# Mutations in a minibinder against a Nocardiopsis CdiI protein

The target was a CdiI immunity protein domain-containing protein from Nocardiopsis.

Target sequence: MEHPTMEELSDIEEAFGIYLHQDWTIDGNTLEEVFHENDGFEGFRIGVKKGARLLIDSELTELELEKLIAGSWGVGYEPEVEGFENWRSALREIVRLCEAYDQEA

Starting binder sequence: SSEEIIERLRKEVEEGVEEFEKESDRFSERERSMLEHLLRKITSPKFRKLSDDTKIRILRYVLSYIRSVKRRNQ

Structure prediction before any mutation:
Amino acid sequence: MEHPTMEELSDIEEAFGIYLHQDWTIDGNTLEEVFHENDGFEGFRIGVKKGARLLIDSELTELELEKLIAGSWGVGYEPEVEGFENWRSALREIVRLCEAYDQEA
Amino acid sequence: SSEEIIERLRKEVEEGVEEFEKESDRFSERERSMLEHLLRKITSPKFRKLSDDTKIRILRYVLSYIRSVKRRNQ
């Protein structure tokens, strides 16, 4: 599918909205800390990995990704401020974190 | 007002969790643990210090998760 559906993205949207909101640093100082320090993020892990892969492989431009994630979902995390080139770079790191967590379980 | 919206959403979350607890055997241990965690998050001091807009967004997403869990387990 060239453009992921809202239903396919619901789990990642929920996780990002709950943990990467405008004041996300209350949950940690980095993606890794937010991901590992919150047992609750574990519960979203499968859907977050699936949604992240769909977005990475999509035909959405980086501008469209920003409008979706920062705009529609209300995410306050800013990849470029946090050392990533763009959203796809941050999404790839999130996939890596999900895979690492799966191996530790 | 924002305060009224937040209170209503919080009550909806609490009601959803209570319904889940009444039928807890239908849900996985992971789902039960996640709902307990989310309830602790929205009642925490850190949550209370968030802006009203952020609280409302979080609460709406928590409700969406609760509804998704119930739907998957019907």

All structures and outcomes described here were computed predictions, not experimental measurements.

## Contacts around target Ile18, His21 and Ile26

In trial 1, H37F+L50M+I58V was expected to weaken the complex greatly relative to the starting design, which served as the baseline. Binder His37 had hydrogen-bonded to target Tyr19, while binder Leu50 and Ile58 had both rested against target His21. Phenylalanine cannot make that hydrogen bond, but the variant could not be placed reliably, and no single mutation could be blamed.

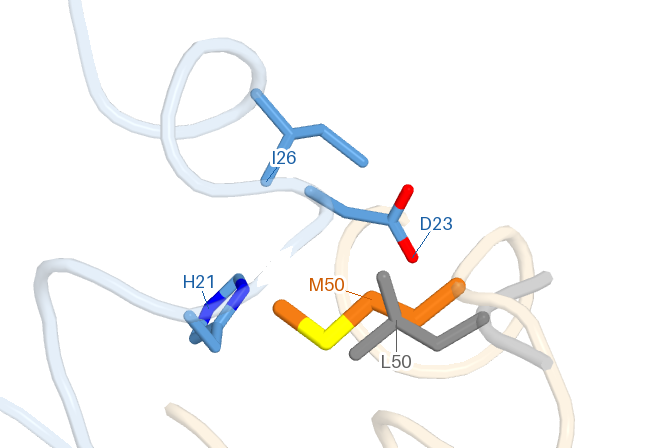
L50M beside target His21, Asp23 and Ile26, with the old side chain gray, the new one orange and target residues blue. The close-ups each come from a single predicted structure, whose polar contacts are dashed; the text goes by what most predictions agree on, which may be fewer bonds.

In trial 2, grafting L50A+S51Y+Y65F onto the baseline sharply loosened its predicted grip. In the binder's loop, Leu50 had covered target His21, Asp23 and Ile26, and binder Ser51 had grazed Asp23. Binder Tyr65 had met target Phe44. No dependable binding mode emerged, and the mutations' effects could not be separated.

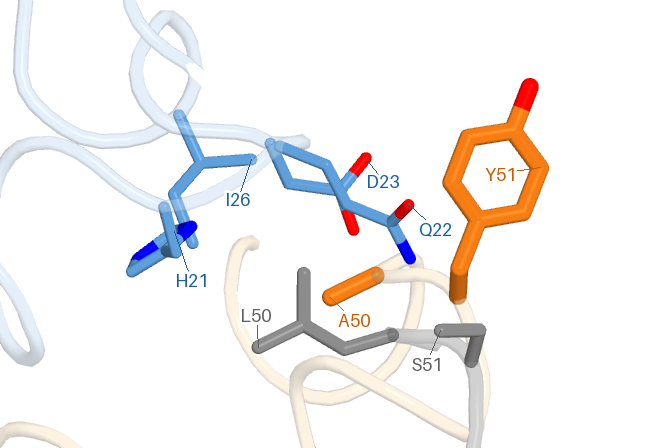
L50A and S51Y beside target His21, Gln22, Asp23 and Ile26.

Per the model, binding after K46Y in trial 3 moved steeply downward. Binder Lys46, on helix 3, had lain against target Ile26 and hydrogen-bonded to its backbone. The variant's placement was uncertain, but a rigid ring probably could not reproduce the reach of lysine's flexible, amine-tipped chain.

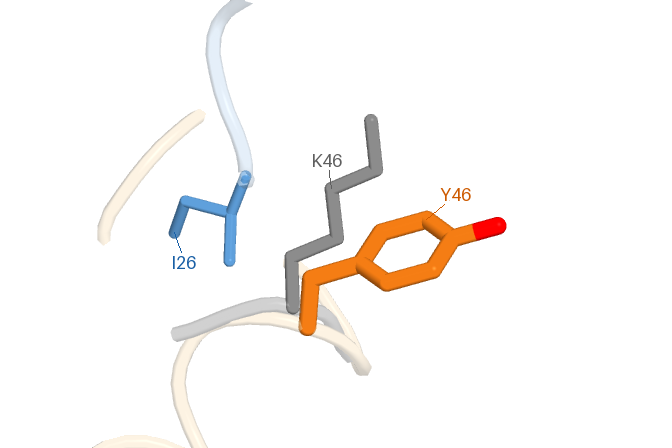
K46Y overlaid on the baseline pose, near target Ile26.

Following M34Y+I58T+Y61N in trial 4, the binder was predicted to bind far less tightly. Binder Met34 had contacted target Gly40 and Phe44, and binder Ile58 target His21. Binder Tyr61 had spread across target Glu13, Glu14, Gly17 and Ile18, hydrogen-bonding to Glu13 and the backbone of target Trp73. Losing that ring was plausibly costly, although the change was not isolated and no reliable complex resulted.

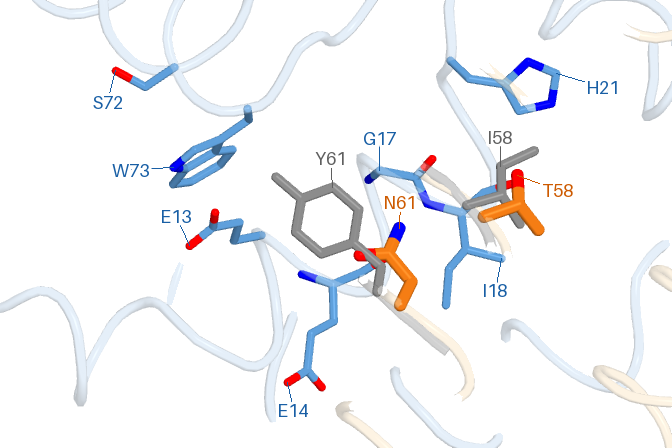
Y61N and I58T overlaid on the baseline pose, near target Glu13, Glu14, Ile18, His21 and Trp73.

In trial 5, T54D was expected to weaken the complex severely. Binder Thr54, on helix 4, had leaned on target His21, whereas the variant found no well-defined position. The added negative charge may have been repelled by nearby target Asp23.

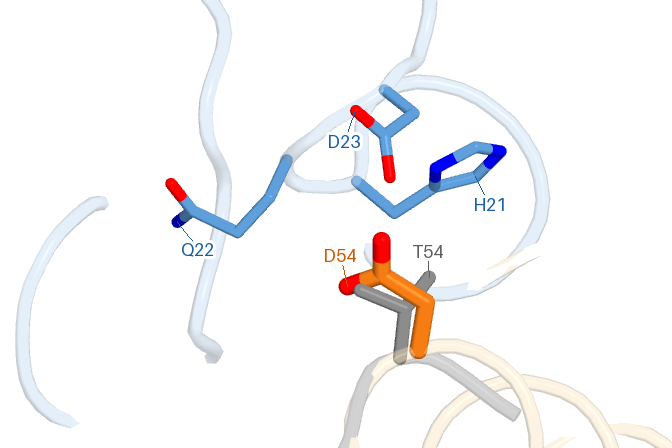
T54D overlaid on the baseline pose, near target His21, Gln22 and Asp23.

In trial 6, introducing T54S loosened the baseline's predicted grip, though less than aspartate had. Binder Ser54 hydrogen-bonded to target Asp23 but gave up the packing against target His21, and binder Arg30 lost contact with target Gly43. The new bond apparently did not compensate for removing threonine's methyl group.

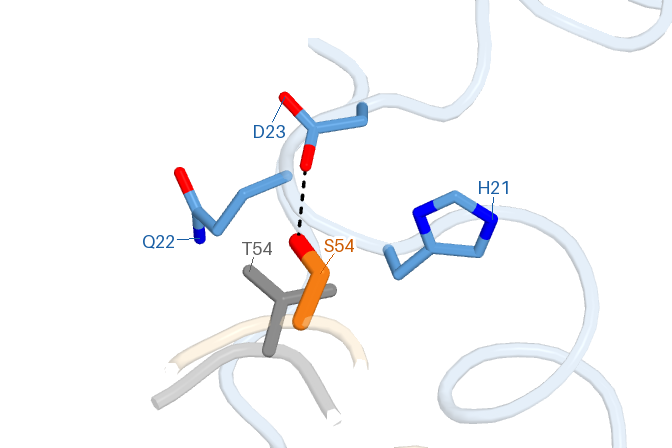
T54S beside target His21, Gln22 and Asp23.

Modelled binding after S51T+V62H in trial 7 fell sharply. Binder Ser51 had only brushed target Asp23, while binder Val62 had sat against target Ile18. A larger, polar histidine may have suited that hydrophobic spot poorly, but without a trustworthy structure or separate trials, the cause remained open.

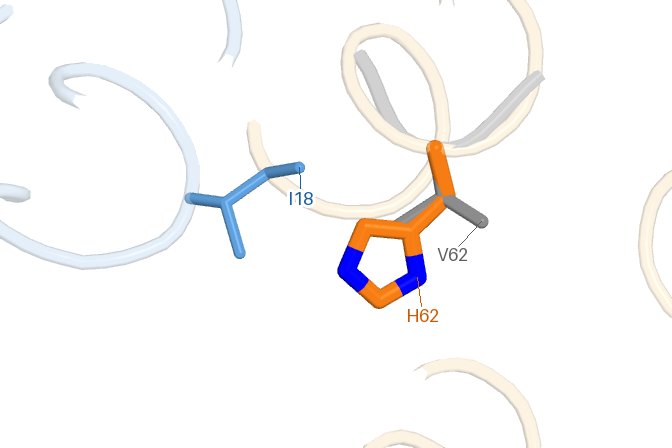
V62H overlaid on the baseline pose, near target Ile18.

Following K46M in trial 8, the binder was predicted to hold the target much less tightly. No convincing arrangement was found. Methionine is long and flexible like lysine but cannot donate a side-chain hydrogen bond to the backbone of target Ile26. Together with K46Y, this suggested that the charged amine mattered.

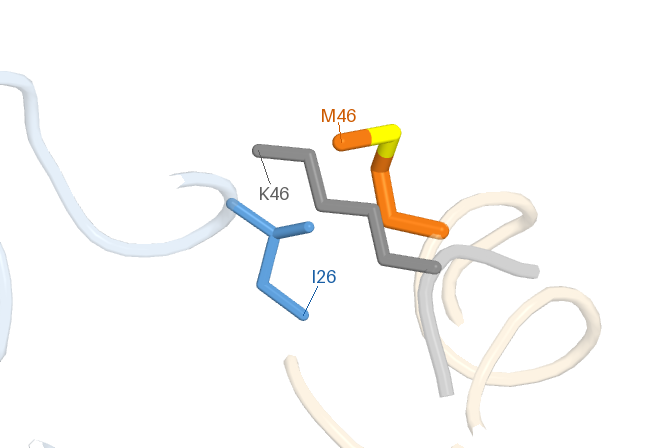
K46M beside target Ile26.

## Helices 2 and 4 against target Ile18 and Phe44

In trial 9, S33K+M34L+I58V was expected to strengthen the complex greatly, and it became the baseline. Binder position 33 made no lasting target contact before or after. Binder Leu34 kept methionine's contacts with target Gly40 and Phe44 and added Gly43, which binder Arg30 left. Binder Val58 reached target Ile18 as well as His21, and the unchanged binder Leu38 gained target Tyr19 and Phe44. The more compact side chains may have let the helices seat better, although no mutation could be credited alone. I58V had also appeared in trial 1, so an unfavorable combination had not ruled out each of its members.

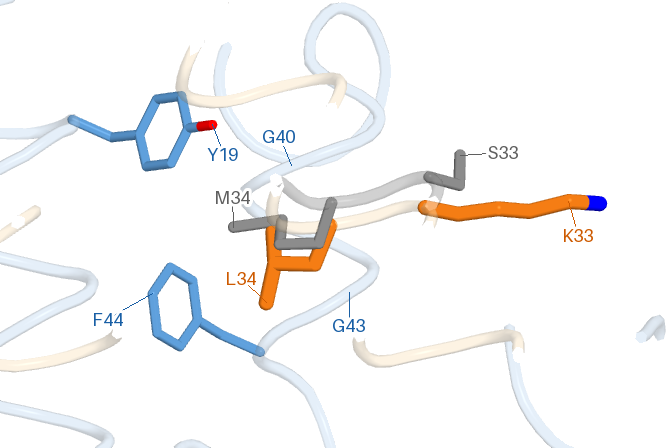
M34L and S33K with target Tyr19, Gly40, Gly43 and Phe44.

In trial 10, grafting R57N+V62F+R72Y onto the new baseline loosened its modelled grip. Binder Asn57 lost arginine's contact with target Gly74, binder Phe62 only skimmed target Ile18 where valine had packed, and binder Tyr72 lost a faint contact with target Asp11. Both poorer packing and less positive charge near an acidic surface could have contributed.

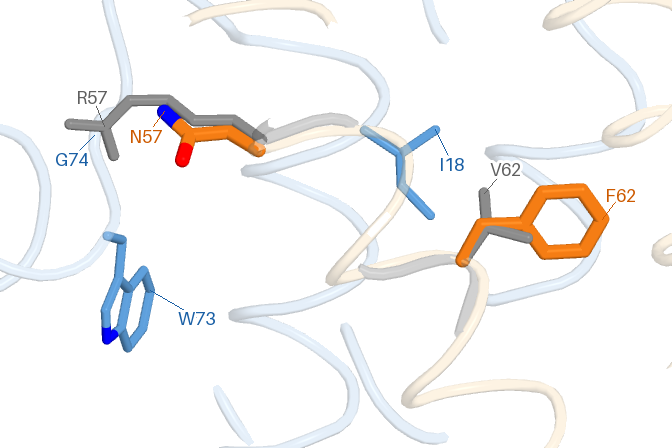
R57N and V62F with target Ile18, Trp73 and Gly74.

Per the model, binding after V58S in trial 11 dropped far below the baseline. Binder Val58 had nestled against target Ile18 and His21, and the serine variant could not be positioned with confidence. A small polar group probably could not supply the nonpolar surface needed there.

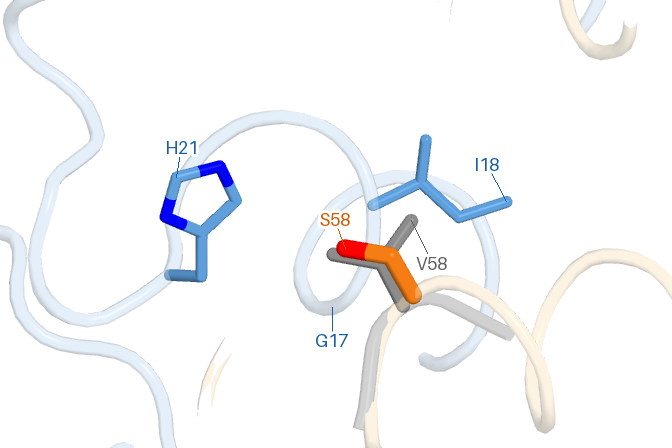
V58S overlaid on the baseline pose, near target Gly17, Ile18 and His21.

## The binder loop and its neighboring helices

Following L50Y in trial 12, the binder was predicted to bind more tightly, and the mutation was carried forward. Binder Tyr50 retained leucine's packing against target His21, Asp23 and Ile26, extended it to Asp27, and hydrogen-bonded to His21 and Asp27. A ring tipped with a hydroxyl appeared to suit this partly polar patch. Contacts along helix 2 also shifted: binder His37 engaged target Tyr19 and binder Arg30 regained target Gly43, while binder Leu34 and His37 left target Gly40 and binder Leu38 left Tyr19.

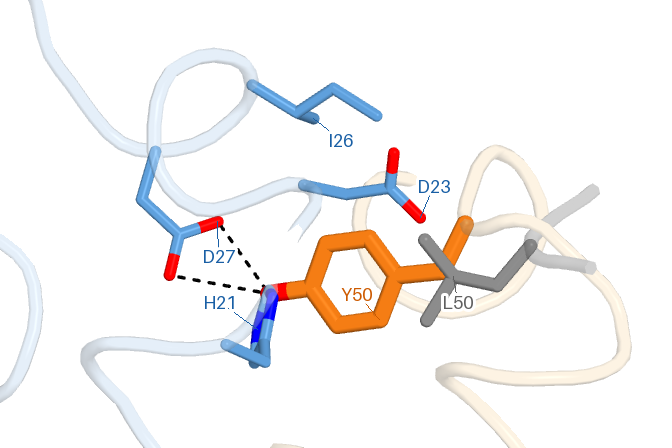
L50Y beside target His21, Asp23, Ile26 and Asp27.

In trial 13, L38N+K46A was expected to weaken the complex greatly. Binder Leu38 had pressed against target Ile18 and Phe44, whereas asparagine made only marginal contact with target Ile18 and Tyr19. In this baseline, binder Lys46 lay along target Ile26 and formed a salt bridge with target Glu37. Alanine lost the bridge and most of the packing. Either mutation could have accounted for much of the decline.

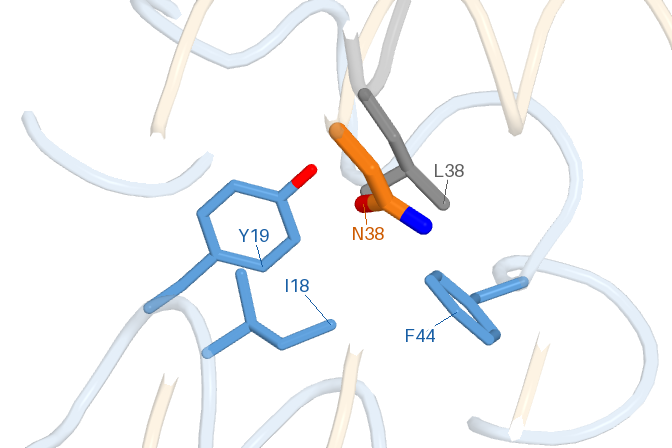
L38N beside target Ile18, Tyr19 and Phe44.

## Helical contacts with target Glu14, Phe44 and Asp23

In trial 14, adding S64R+Y65W improved the predicted grip, and both mutations joined the baseline. Binder Ser64 had scarcely reached target Glu14 in the preceding design, but arginine packed against it and formed salt bridges with target Glu13 and Glu14. Binder Trp65 kept tyrosine's contact with target Phe44. Charge pairing was the more visible change, although its contribution was not separated from that of the larger ring.

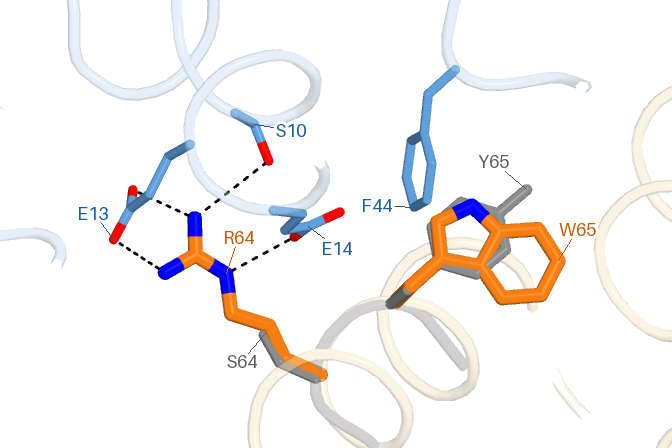
S64R and Y65W beside target Ser10, Glu13, Glu14 and Phe44.

Computed binding after L34Y in trial 15 moved sharply downward. Binder Tyr34 kept leucine's contacts with target Gly43 and Phe44, added target Glu42 and hydrogen-bonded to target Tyr19, so the contacts did not explain the loss. The ring may have been too bulky for this site, which would also be consistent with trial 4.

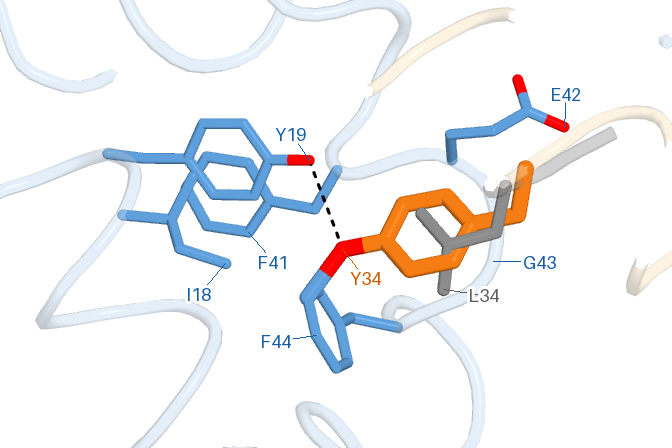
L34Y beside target Tyr19, Glu42, Gly43 and Phe44.

Following F27M+T54S+R60E in trial 16, the binder was predicted to bind less tightly. Binder positions 27 and 60 had no persistent target contact in either design. Binder Thr54 already hydrogen-bonded to target Asp23, and serine kept that bond but again lost target His21, amid mixed gains and losses elsewhere. This echoed trial 6, though reversing a charge near an acidic target may also have hurt.

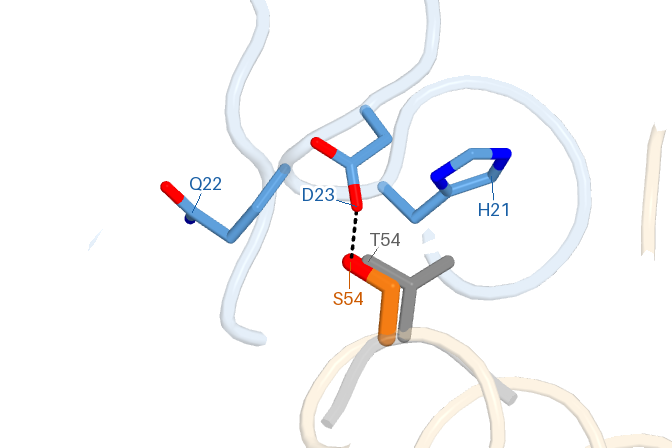
T54S with target His21, Gln22 and Asp23.

## The whole interface

The best design came from trial 14. It carried S33K+M34L+L50Y+I58V+S64R+Y65W and was predicted to bind far better than the starting design.

Final binder sequence: SSEEIIERLRKEVEEGVEEFEKESDRFSERERKLLEHLLRKITSPKFRKYSDDTKIRVLRYVLRWIRSVKRRNQ

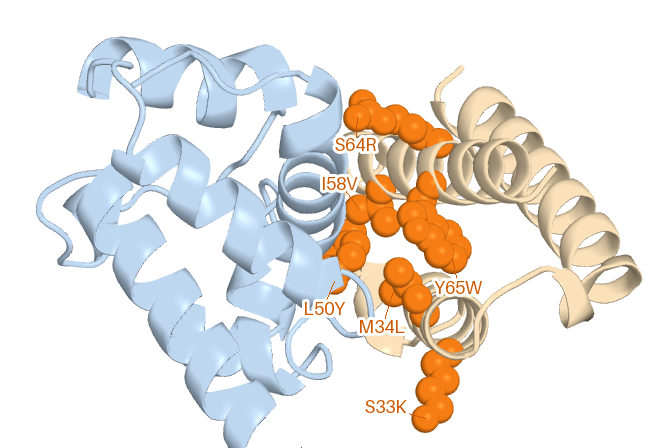
The final complex, with the target pale blue, the binder pale orange and side chains that differ from the start as orange spheres.

The predictions favored a hydrophobic center over target Ile18 and Phe44, built from compact aliphatic side chains at binder Leu34, Leu38, Val58 and Val62 and from rings at Tyr61 and Trp65. Along the target stretch from His21 to Asp27, they favored residues that both packed and hydrogen-bonded, namely binder Tyr50 and Thr54. Binder His37 played a similar part at target Tyr19 and Asp39.

Around this center, the preferred design met the target's acidic residues with positive charge: binder Arg40 paired with target Asp39, binder Lys41 with target Asp27, binder Lys46 with target Glu37, and binder Arg64 with target Glu13 and Glu14. Of these, Arg40 and Lys41 were never varied.

On the binder, single mutations argued against replacing Lys46 with an uncharged residue, and against tyrosine at 34, aspartate or serine at 54, and serine at 58. Combined mutations argued less directly against a polar residue at 38, loss of the ring at 61 and bulk at 62. Overall, the predictions favored new polar contacts where they preserved the existing packing and the side chain suited the available space.